Biochemist: The target is a copper chaperone from Xanthocytophaga, possibly just one domain of it: MEIFKFKTDIYSIESRAGITPLLNEDAKIAHWHINSDDQTLTVSGNELDPEHVKKLVAQAGFQAKLIEVFGASGSSL

The starting nanobody, numbered sequentially along its chain, is: QVQLQESGGGLVQAGGSLRLSCAASGSISSDDIVGWYRQAPGKQRELVAVIQGEEIAYADSVKGRFTISRDNAKNTVYLQMDSLRPEDTAVYYCNAGNWDGTPPGYWGQGTQVTVSS

Predicted starting complex, target first:
């Protein structure tokens, strides 16, 4: 299971709440967290593609840039 | 896995008050985002109020009438609804960040709030 960390422009609590249903309802996302101090989004799931996460964030009106990858797939970024 | 359950809805006259509860089956961190949402018949689900840590925000339509709060000892988030209007009639749902939280694609049944004129 890969863990992806993104830097986002989701700055306000209203924006974080707006994207919450999209993340919770996605079948490929098992766990997620938005850190309010640095606006990072951490996402994990089975067969999760970081482009899929970027697309979800874009649907909510924001941007995400992949900054870290953790998991059995090896290192990248 | 934490589950969230809504309660406290009912029928109330316009100008009345209700307090909704969002009870968690396990621990909710203060860093977890918890929101109240509502859906009226034929409308999209909309954010009503949200809390994360000490940050709180409200939809414009409920500012000054609704208050979100958290009781960490009870793992419960409340929505105090005052000065209720018929347009507040909806099913109210709570939803939280998924850091060991709710299953993907799941909304609870919610709690019905009906405000008569």
């Amino acid at each position: 299971m890969e863990i992806f960390k993104f830097k986002t422009d989701i700055y306000s609590i209203e924006s974080r709440a707006g994207i919450t249903p999209l993340l919770n309802e996605d079948a490929k996302i098992a766990h997620w967290h938005i850190n309010s101090d640095d606006q990072t989004l951490t996402v994990s799931g089975n067969e999760l593609d970081p482009e899929h996460v970027k697309k979800l964030v874009a649907q909510a009106g924001f941007q995400a840039k992949l900054i870290e990858v953790f998991g059995a797939s090896g290192s990248s970024l | 896995q934490v589950q969230l359950q809504e309660s406290g809805g009912g029928l109330v006259q316009a100008g009345g008050s209700l307090r909704l509860s969002c009870a968690a089956s396990g621990s909710i961190s203060s860093d977890d985002i918890v929101g109240w949402y509502r859906q009226a018949p034929g409308k999209q689900r909309e954010l009503v109020a949200v809390i994360q840590g000490e940050e709180i925000a409200y939809a414009d339509s409920v500012k000054g009438r609704f208050t979100i709060s958290r009781d960490n000892a009870k793992n419960t988030v409340y929505l105090q609804m005052d000065s209720l209007r018929p347009e507040d009639t909806a099913v109210y749902y709570c939803n939280a960040g998924n850091w060991d939280g709710t299953p993907p694609g799941y909304w609870g049944q919610g709690t019905q709030v009906t405000v008569s004129s």

Structural biologist: All structures here, and all verdicts on whether a change helps, hurts or preserves binding, are computed rather than measured.

Biochemist: Suppose someone swaps I33F+P104E into the nanobody. Is that a predicted upgrade?

Structural biologist: No, a downgrade. These changes enlarge a CDR1 side chain and replace a rigid CDR3 proline with an acid. Neither design has a trustworthy pose, so contacts cannot say why.

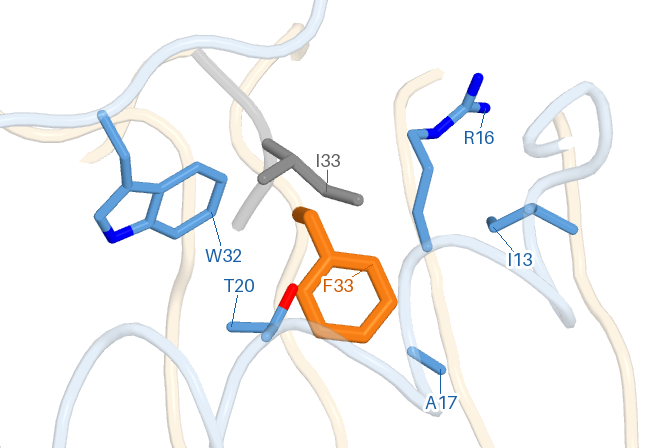
Binder change I33F near target I13, R16, A17, T20 and W32, with the old side chain gray, the new one orange and target residues blue. In every panel, a dashed line is a polar contact in that particular model; some don't hold up in repeat predictions, and the text doesn't count them.

Biochemist: Does I33W+Q52H gain or lose affinity against the starting design?

Structural biologist: It loses predicted affinity. It adds rings to CDR1 and CDR2, but its placement is just as uncertain, and the starting design remains the incumbent.

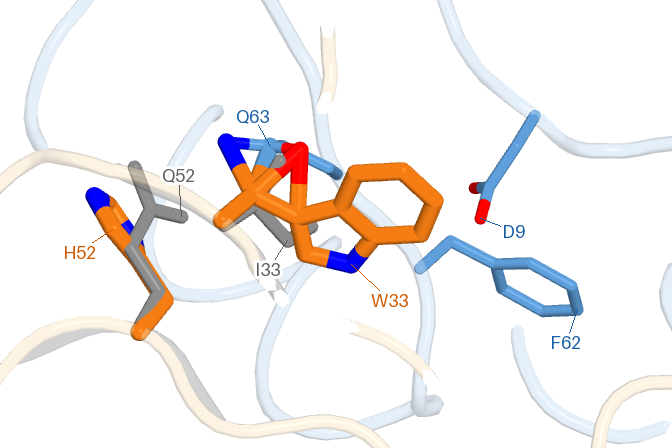
I33W+Q52H near target D9, F62 and Q63, with the old binder laid onto the new pose.

Biochemist: Would E55D+A57G+G101S loosen the grip?

Structural biologist: No, the modelled grip tightens, and a credible pose appears. In CDR2, binder D55 rests against target I13 and forms a salt bridge with R16, while G57 grazes target I13 and E14. In CDR3, S101 brushes target H31. Acid against arginine is a natural pairing, but the credit is shared, and all three changes carry forward.

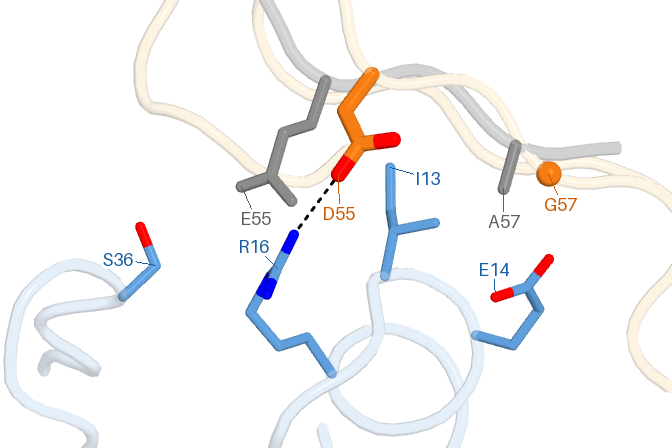
E55D+A57G beside target I13, E14, R16 and S36.

Biochemist: Does I33M+Y58D+T102Y cost us anything?

Structural biologist: Yes, predicted binding falls, and the pose becomes unreliable. Binder I33 lies against target R16 in the incumbent, Y58 skims target E14, and T102 has no stable partner. An aspartate near E14 could be repelled, though that is only an inference.

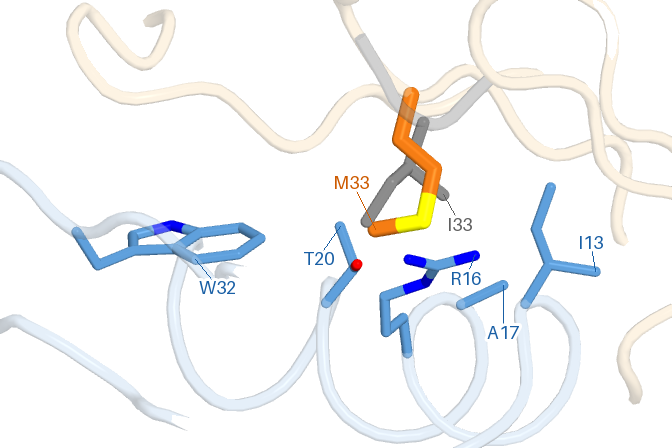
I33M beside target I13, R16, A17, T20 and W32.

Biochemist: Would D55E+G57A+T102F be an upgrade?

Structural biologist: No, a predicted downgrade, with no dependable pose. It restores the original CDR2, adding bulk at both positions next to target I13, and puts a ring at binder 102. The acid is still there, so loss of charge is not the explanation.

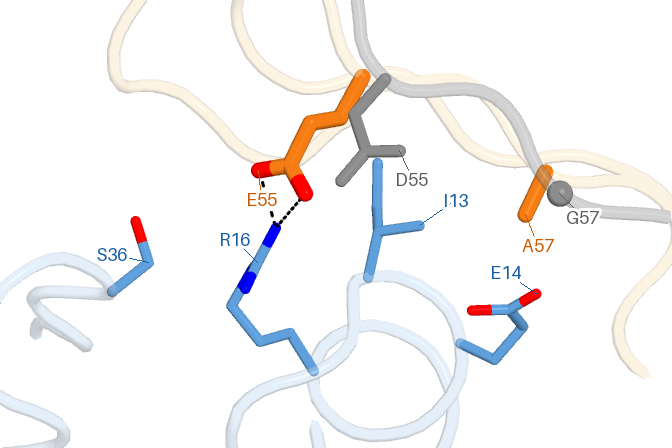
D55E+G57A beside target I13, E14, R16 and S36.

Biochemist: Does I33F+G105L gain or lose affinity?

Structural biologist: It gains predicted affinity and becomes the incumbent. The pose shifts, and binder F33 meets target A17 and T20 where isoleucine met R16. Binder L47, V50 and W99 settle against target G18, E14 and R16, respectively. L105 has no lasting contact, though glycine grazed target N24. Binder D55 loses its salt bridge and most of its contact with I13, and N95 loses a hydrogen bond to N24. Broader nonpolar contact with the helix may outweigh those losses.

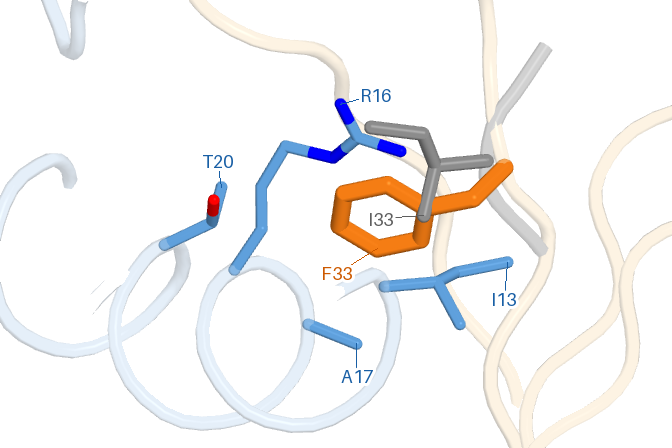
I33F near target I13, R16, A17 and T20, with the old binder laid onto the new pose.

Biochemist: Would F33V+D100F lose grip?

Structural biologist: Yes, the computed grip loosens, and the pose is in doubt. Valine has less reach toward target A17 and T20, while phenylalanine replaces the binder aspartate lying against target H33. Either could be responsible.

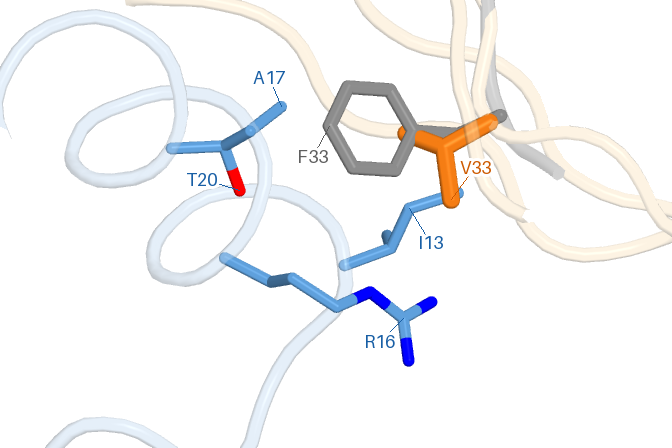
F33V near target I13, R16, A17 and T20, with the variant laid onto the earlier pose.

Biochemist: Is there a cost to I51L+D100Y?

Structural biologist: Yes, a large predicted cost, with no convincing pose. Binder I51 only grazes target I13, whereas D100 sits against target H33. Both variants with a ring at 100 fare worse, hinting that this histidine prefers a small polar neighbor.

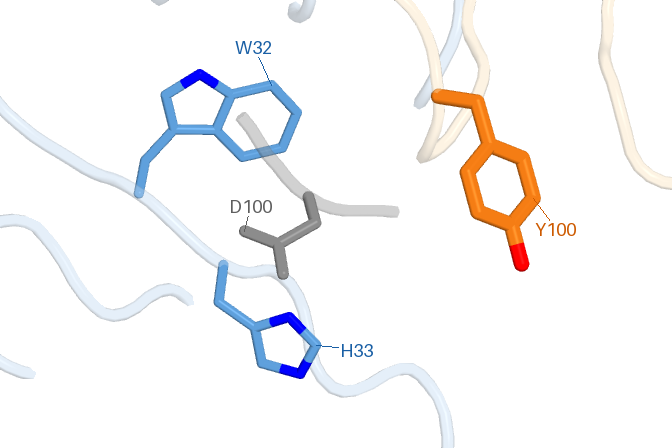
D100Y near target W32 and H33, with the variant laid onto the earlier pose.

Biochemist: Suppose we swap in D32E+Q52E. Is that an upgrade?

Structural biologist: No, more of a wash in the predictions, so the incumbent stays. Binder 32 has no persistent contact with either acid, and E52 touches target I13 more lightly than glutamine does.

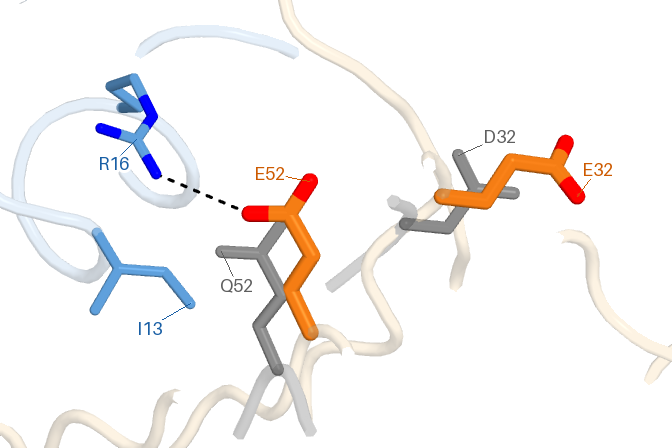
D32E+Q52E with target I13 and R16.

Biochemist: Does D32E+Q52E+D55E+T102Y gain or lose affinity?

Structural biologist: It gains a great deal of predicted affinity, and all four changes carry forward. Binder E55 lies against target I13 and restores the salt bridge to R16, while E52 brushes both. Binder W99 adds contact with target T20, and D100 hydrogen-bonds to H33, although F33 lets go of T20 and L47 of G18. Neither E32 nor Y102 has a steady partner.

Since D32E+Q52E alone is neutral, D55E, T102Y or both appear to make the difference. Glutamate's extra reach plausibly suits the shifted pose. Both changes also occur in earlier losing variants, so context seems to matter.

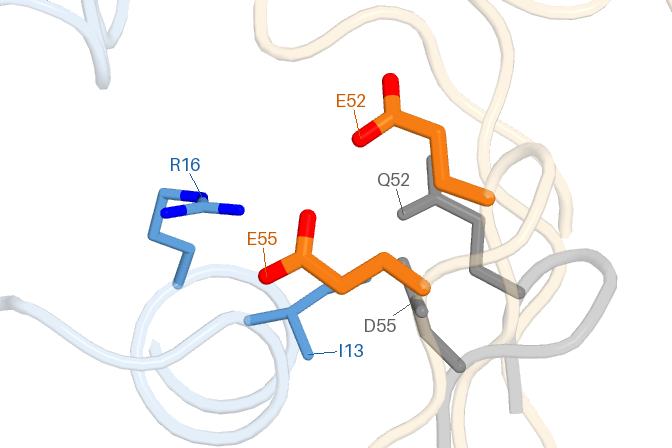
Q52E+D55E beside target I13 and R16.

Biochemist: Would I51V+G57A+S101G+L105F loosen the grip?

Structural biologist: Yes, the modelled grip loosens. The incumbent's S101 lies against target H31 and W32, bonding to the W32 backbone through both its own backbone and its hydroxyl. Glycine keeps only the backbone bond. The binder's E55 salt bridge also goes, as do contacts from V50 to target E14 and from W99 and residue 51 to I13. Binder A57 presses closer to I13 and E14, and F105 adds a backbone bond to target N24 and contact with E25, but such gains apparently fall short.

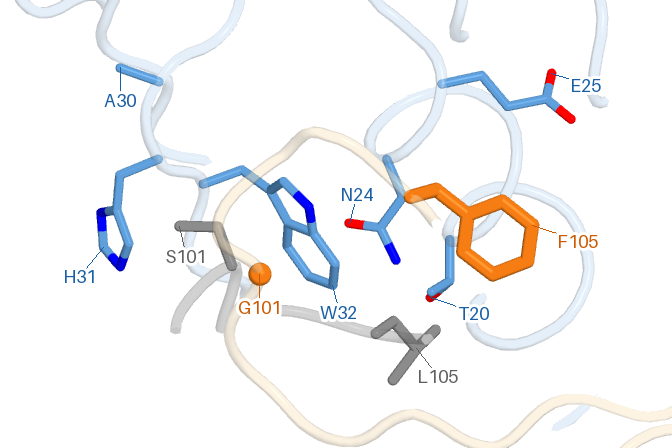
S101G+L105F near target T20, N24, E25, H31 and W32.

Biochemist: Does V50I+D100L+L105Y cost us binding?

Structural biologist: Yes, heavily in the prediction, and no reliable pose remains. Binder V50 nestles among target I13, E14 and A17, where isoleucine might crowd. Leucine at 100 cannot make aspartate's hydrogen bond to target H33, and tyrosine adds bulk by target N24. Their effects cannot be separated.

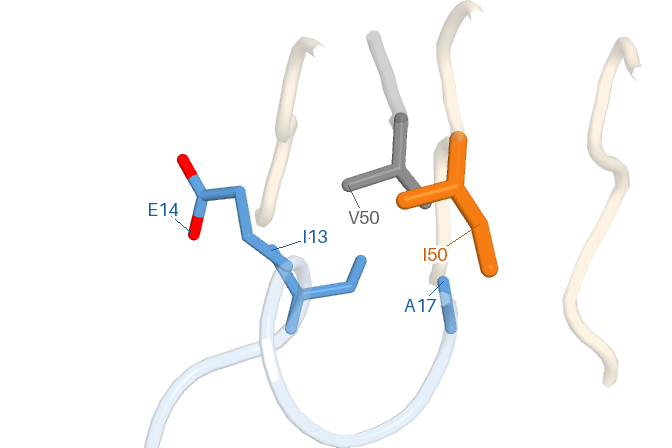
V50I beside target I13, E14 and A17.

Biochemist: Would I56W+W99Q+D100T+S101T be an upgrade?

Structural biologist: No, a steep predicted downgrade. Binder W99 spans target I13, R16, A17, T20 and I34, whereas glutamine rests only against R16. CDR3 keeps its backbone bonds, but T100 trades the H33 hydrogen bond for one to the target's W32 backbone, and W56 merely skims I13, as isoleucine does. Binder E55 also loses I13 and its salt bridge. Backbone pairing seems insufficient without the broad indole and that charge pair.

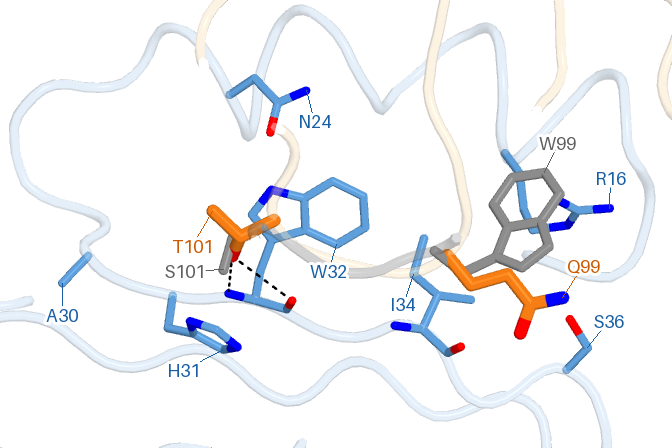
W99Q+S101T near target R16, H31, W32 and I34.

Biochemist: Does I56F+S101Y gain or lose affinity?

Structural biologist: It loses much of its predicted affinity. Binder F56 still only grazes target I13. Y101 keeps the backbone bond and contact with target W32, but lacks serine's side-chain bond and its contact with H31. Binder E55 also slips off target I13, and W99 off T20. Tyrosine's hydroxyl probably sits too far out to stand in for serine's.

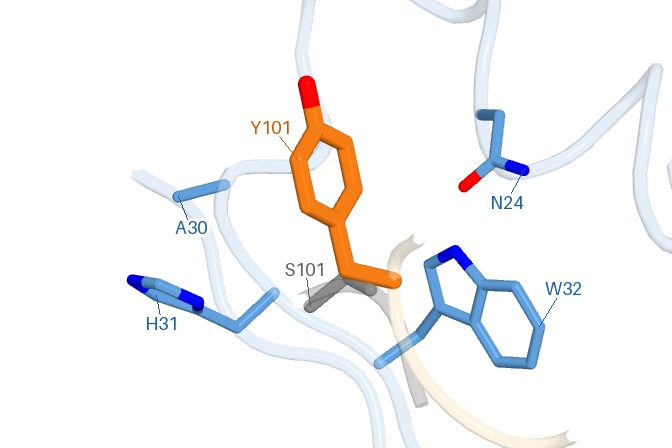
S101Y beside target N24, A30, H31 and W32.

Biochemist: Would E52D+E55Q lose grip?

Structural biologist: Yes, the computed grip loosens sharply, and the pose becomes uncertain. Both binder positions sit by target I13 and R16. One acid is shortened and the other neutralized, which rules out the salt bridge from 55. That likely matters, though E55Q is not tested alone.

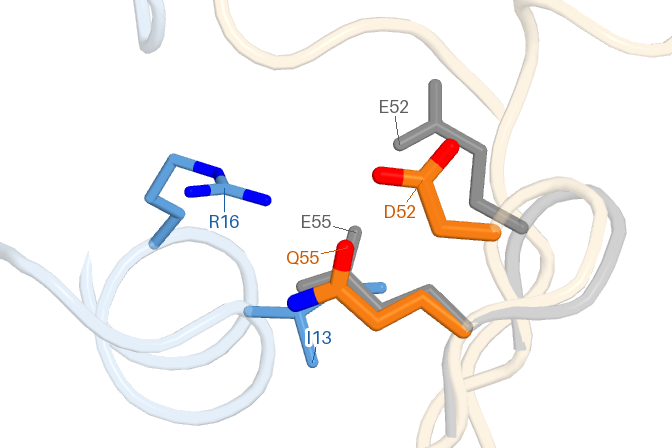
E52D+E55Q near target I13 and R16, with the variant laid onto the earlier pose.

Biochemist: Is anything lost with V50G+S101N+L105A?

Structural biologist: Yes, a lot of predicted binding, along with any trustworthy pose. Glycine removes the binder side chain that fits against target I13, E14 and A17, and alanine trims the one against N24. Asparagine may also be awkward where serine bonds to target W32.

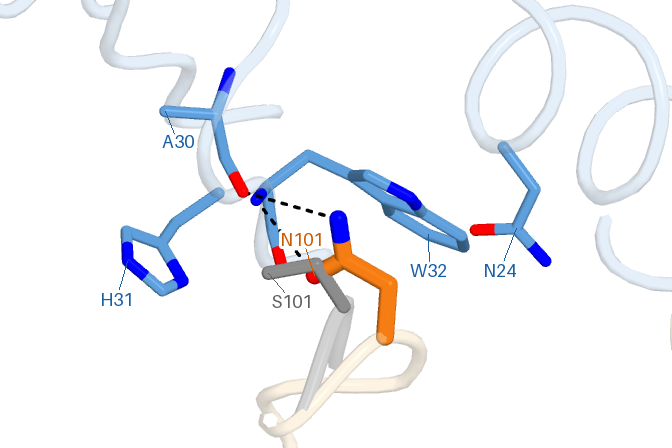
S101N beside target N24, A30, H31 and W32.

Biochemist: Suppose someone tries D31F+V34I. Is that an upgrade?

Structural biologist: No, a predicted downgrade. Neither CDR1 position makes steady contact with the target, before or after, so the contacts do not explain it.

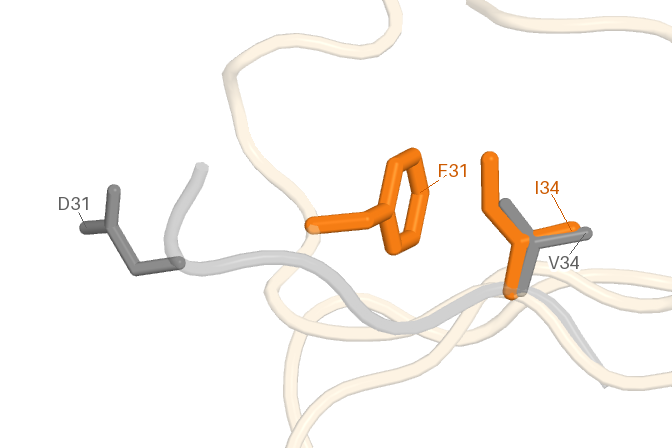
D31F+V34I, with the old binder laid onto the new pose and no target residue close enough to draw.

Biochemist: Does F33E+W99F+S101G+L105Y gain or lose affinity?

Structural biologist: It loses substantially in the predictions. Binder E33 gives up phenylalanine's contact with target A17. F99 still meets target R16 and A17 and bonds to the I34 backbone, but loses I13, T20 and the hydrogen bond to H33. G101 retains only its backbone bond to target W32. Y105 gains a backbone bond to target N24, and Y102 reaches H31, but these seem poor compensation for a thinner central interface.

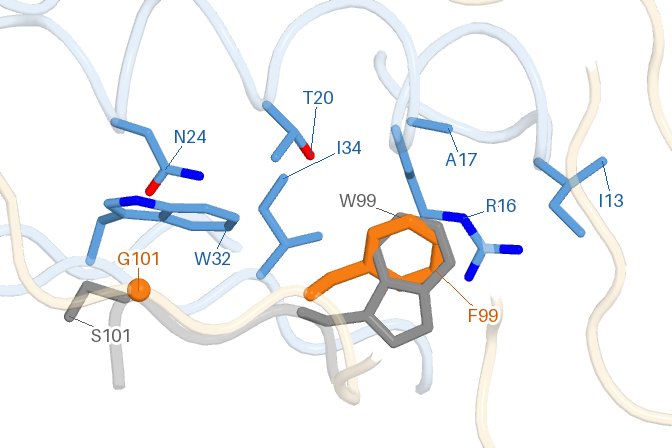
W99F+S101G near target I13, R16, A17, T20, W32 and I34.

Biochemist: Would G57A+G97F+W99F+S101P loosen the grip?

Structural biologist: Yes, the modelled grip is far looser, with no credible pose. Proline at binder 101 has neither a backbone NH nor a hydroxyl to offer target W32, and F99 covers less surface than tryptophan. Replacing the glycines at 57, near target I13 and E14, and at 97, which has no steady contact, may also restrict the loops.

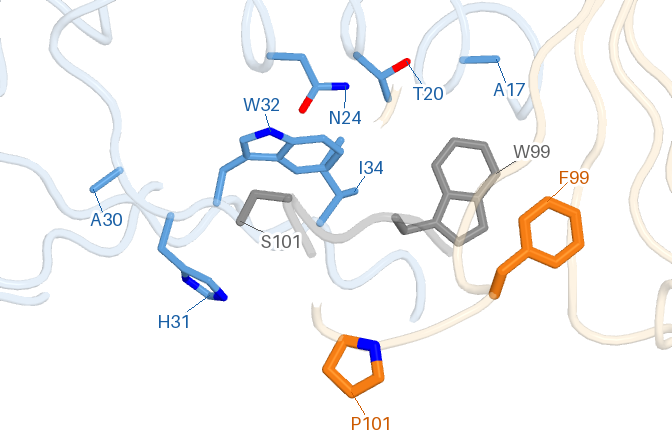
W99F+S101P near target A17, T20, H31, W32 and I34, with the variant laid onto the earlier pose.

Biochemist: Which design comes out best overall?

Structural biologist: The incumbent established by D32E+Q52E+D55E+T102Y. It differs from the start by D32E+I33F+Q52E+A57G+G101S+T102Y+G105L, with position 55 back at glutamate. Its predicted binding is far better than the start's, although confidence in the interface is moderate.

Its sequence is: QVQLQESGGGLVQAGGSLRLSCAASGSISSDEFVGWYRQAPGKQRELVAVIEGEEIGYADSVKGRFTISRDNAKNTVYLQMDSLRPEDTAVYYCNAGNWDSYPPLYWGQGTQVTVSS

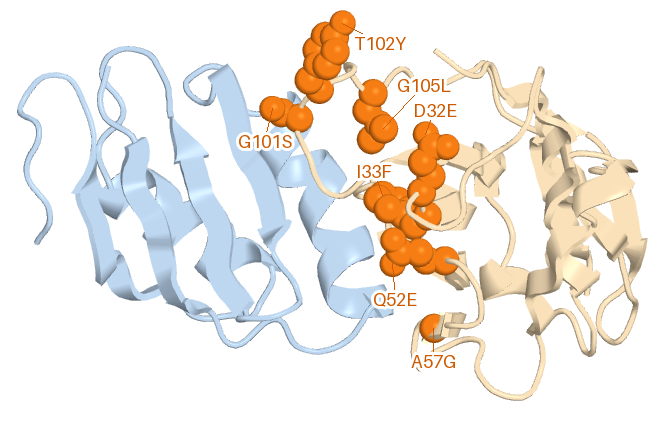
The final complex, with the target pale blue, the binder pale orange and side chains that differ from the start as orange spheres.

Biochemist: What does this target want from a binder?

Structural biologist: The predictions favor covering its helical face while pairing with the neighboring strand. Tryptophan at binder 99 links the two, reaching from target I13, R16, A17 and T20 to I34. Beside it, small polar side chains suit the strand, with D100 bonding to target H33 and S101 to the W32 backbone.

Along the helix, they favor an acid at binder 55 long enough to reach target R16, a compact valine at 50, phenylalanine at 33 against target A17, and leucine at 105 against target N24. The unchanged framework contributes too. Binder Y37 hydrogen-bonds to target A17 and T20, L47 lies against E14 and A17, R45 forms a salt bridge with E25, and W107 rests on P21 and bonds to E25.

The predictions disfavor variants that shrink W99, neutralize E55, resize V50, put large hydrophobic groups at 100 or replace S101. Because these changes all come in combinations, the advice for any single position remains an inference.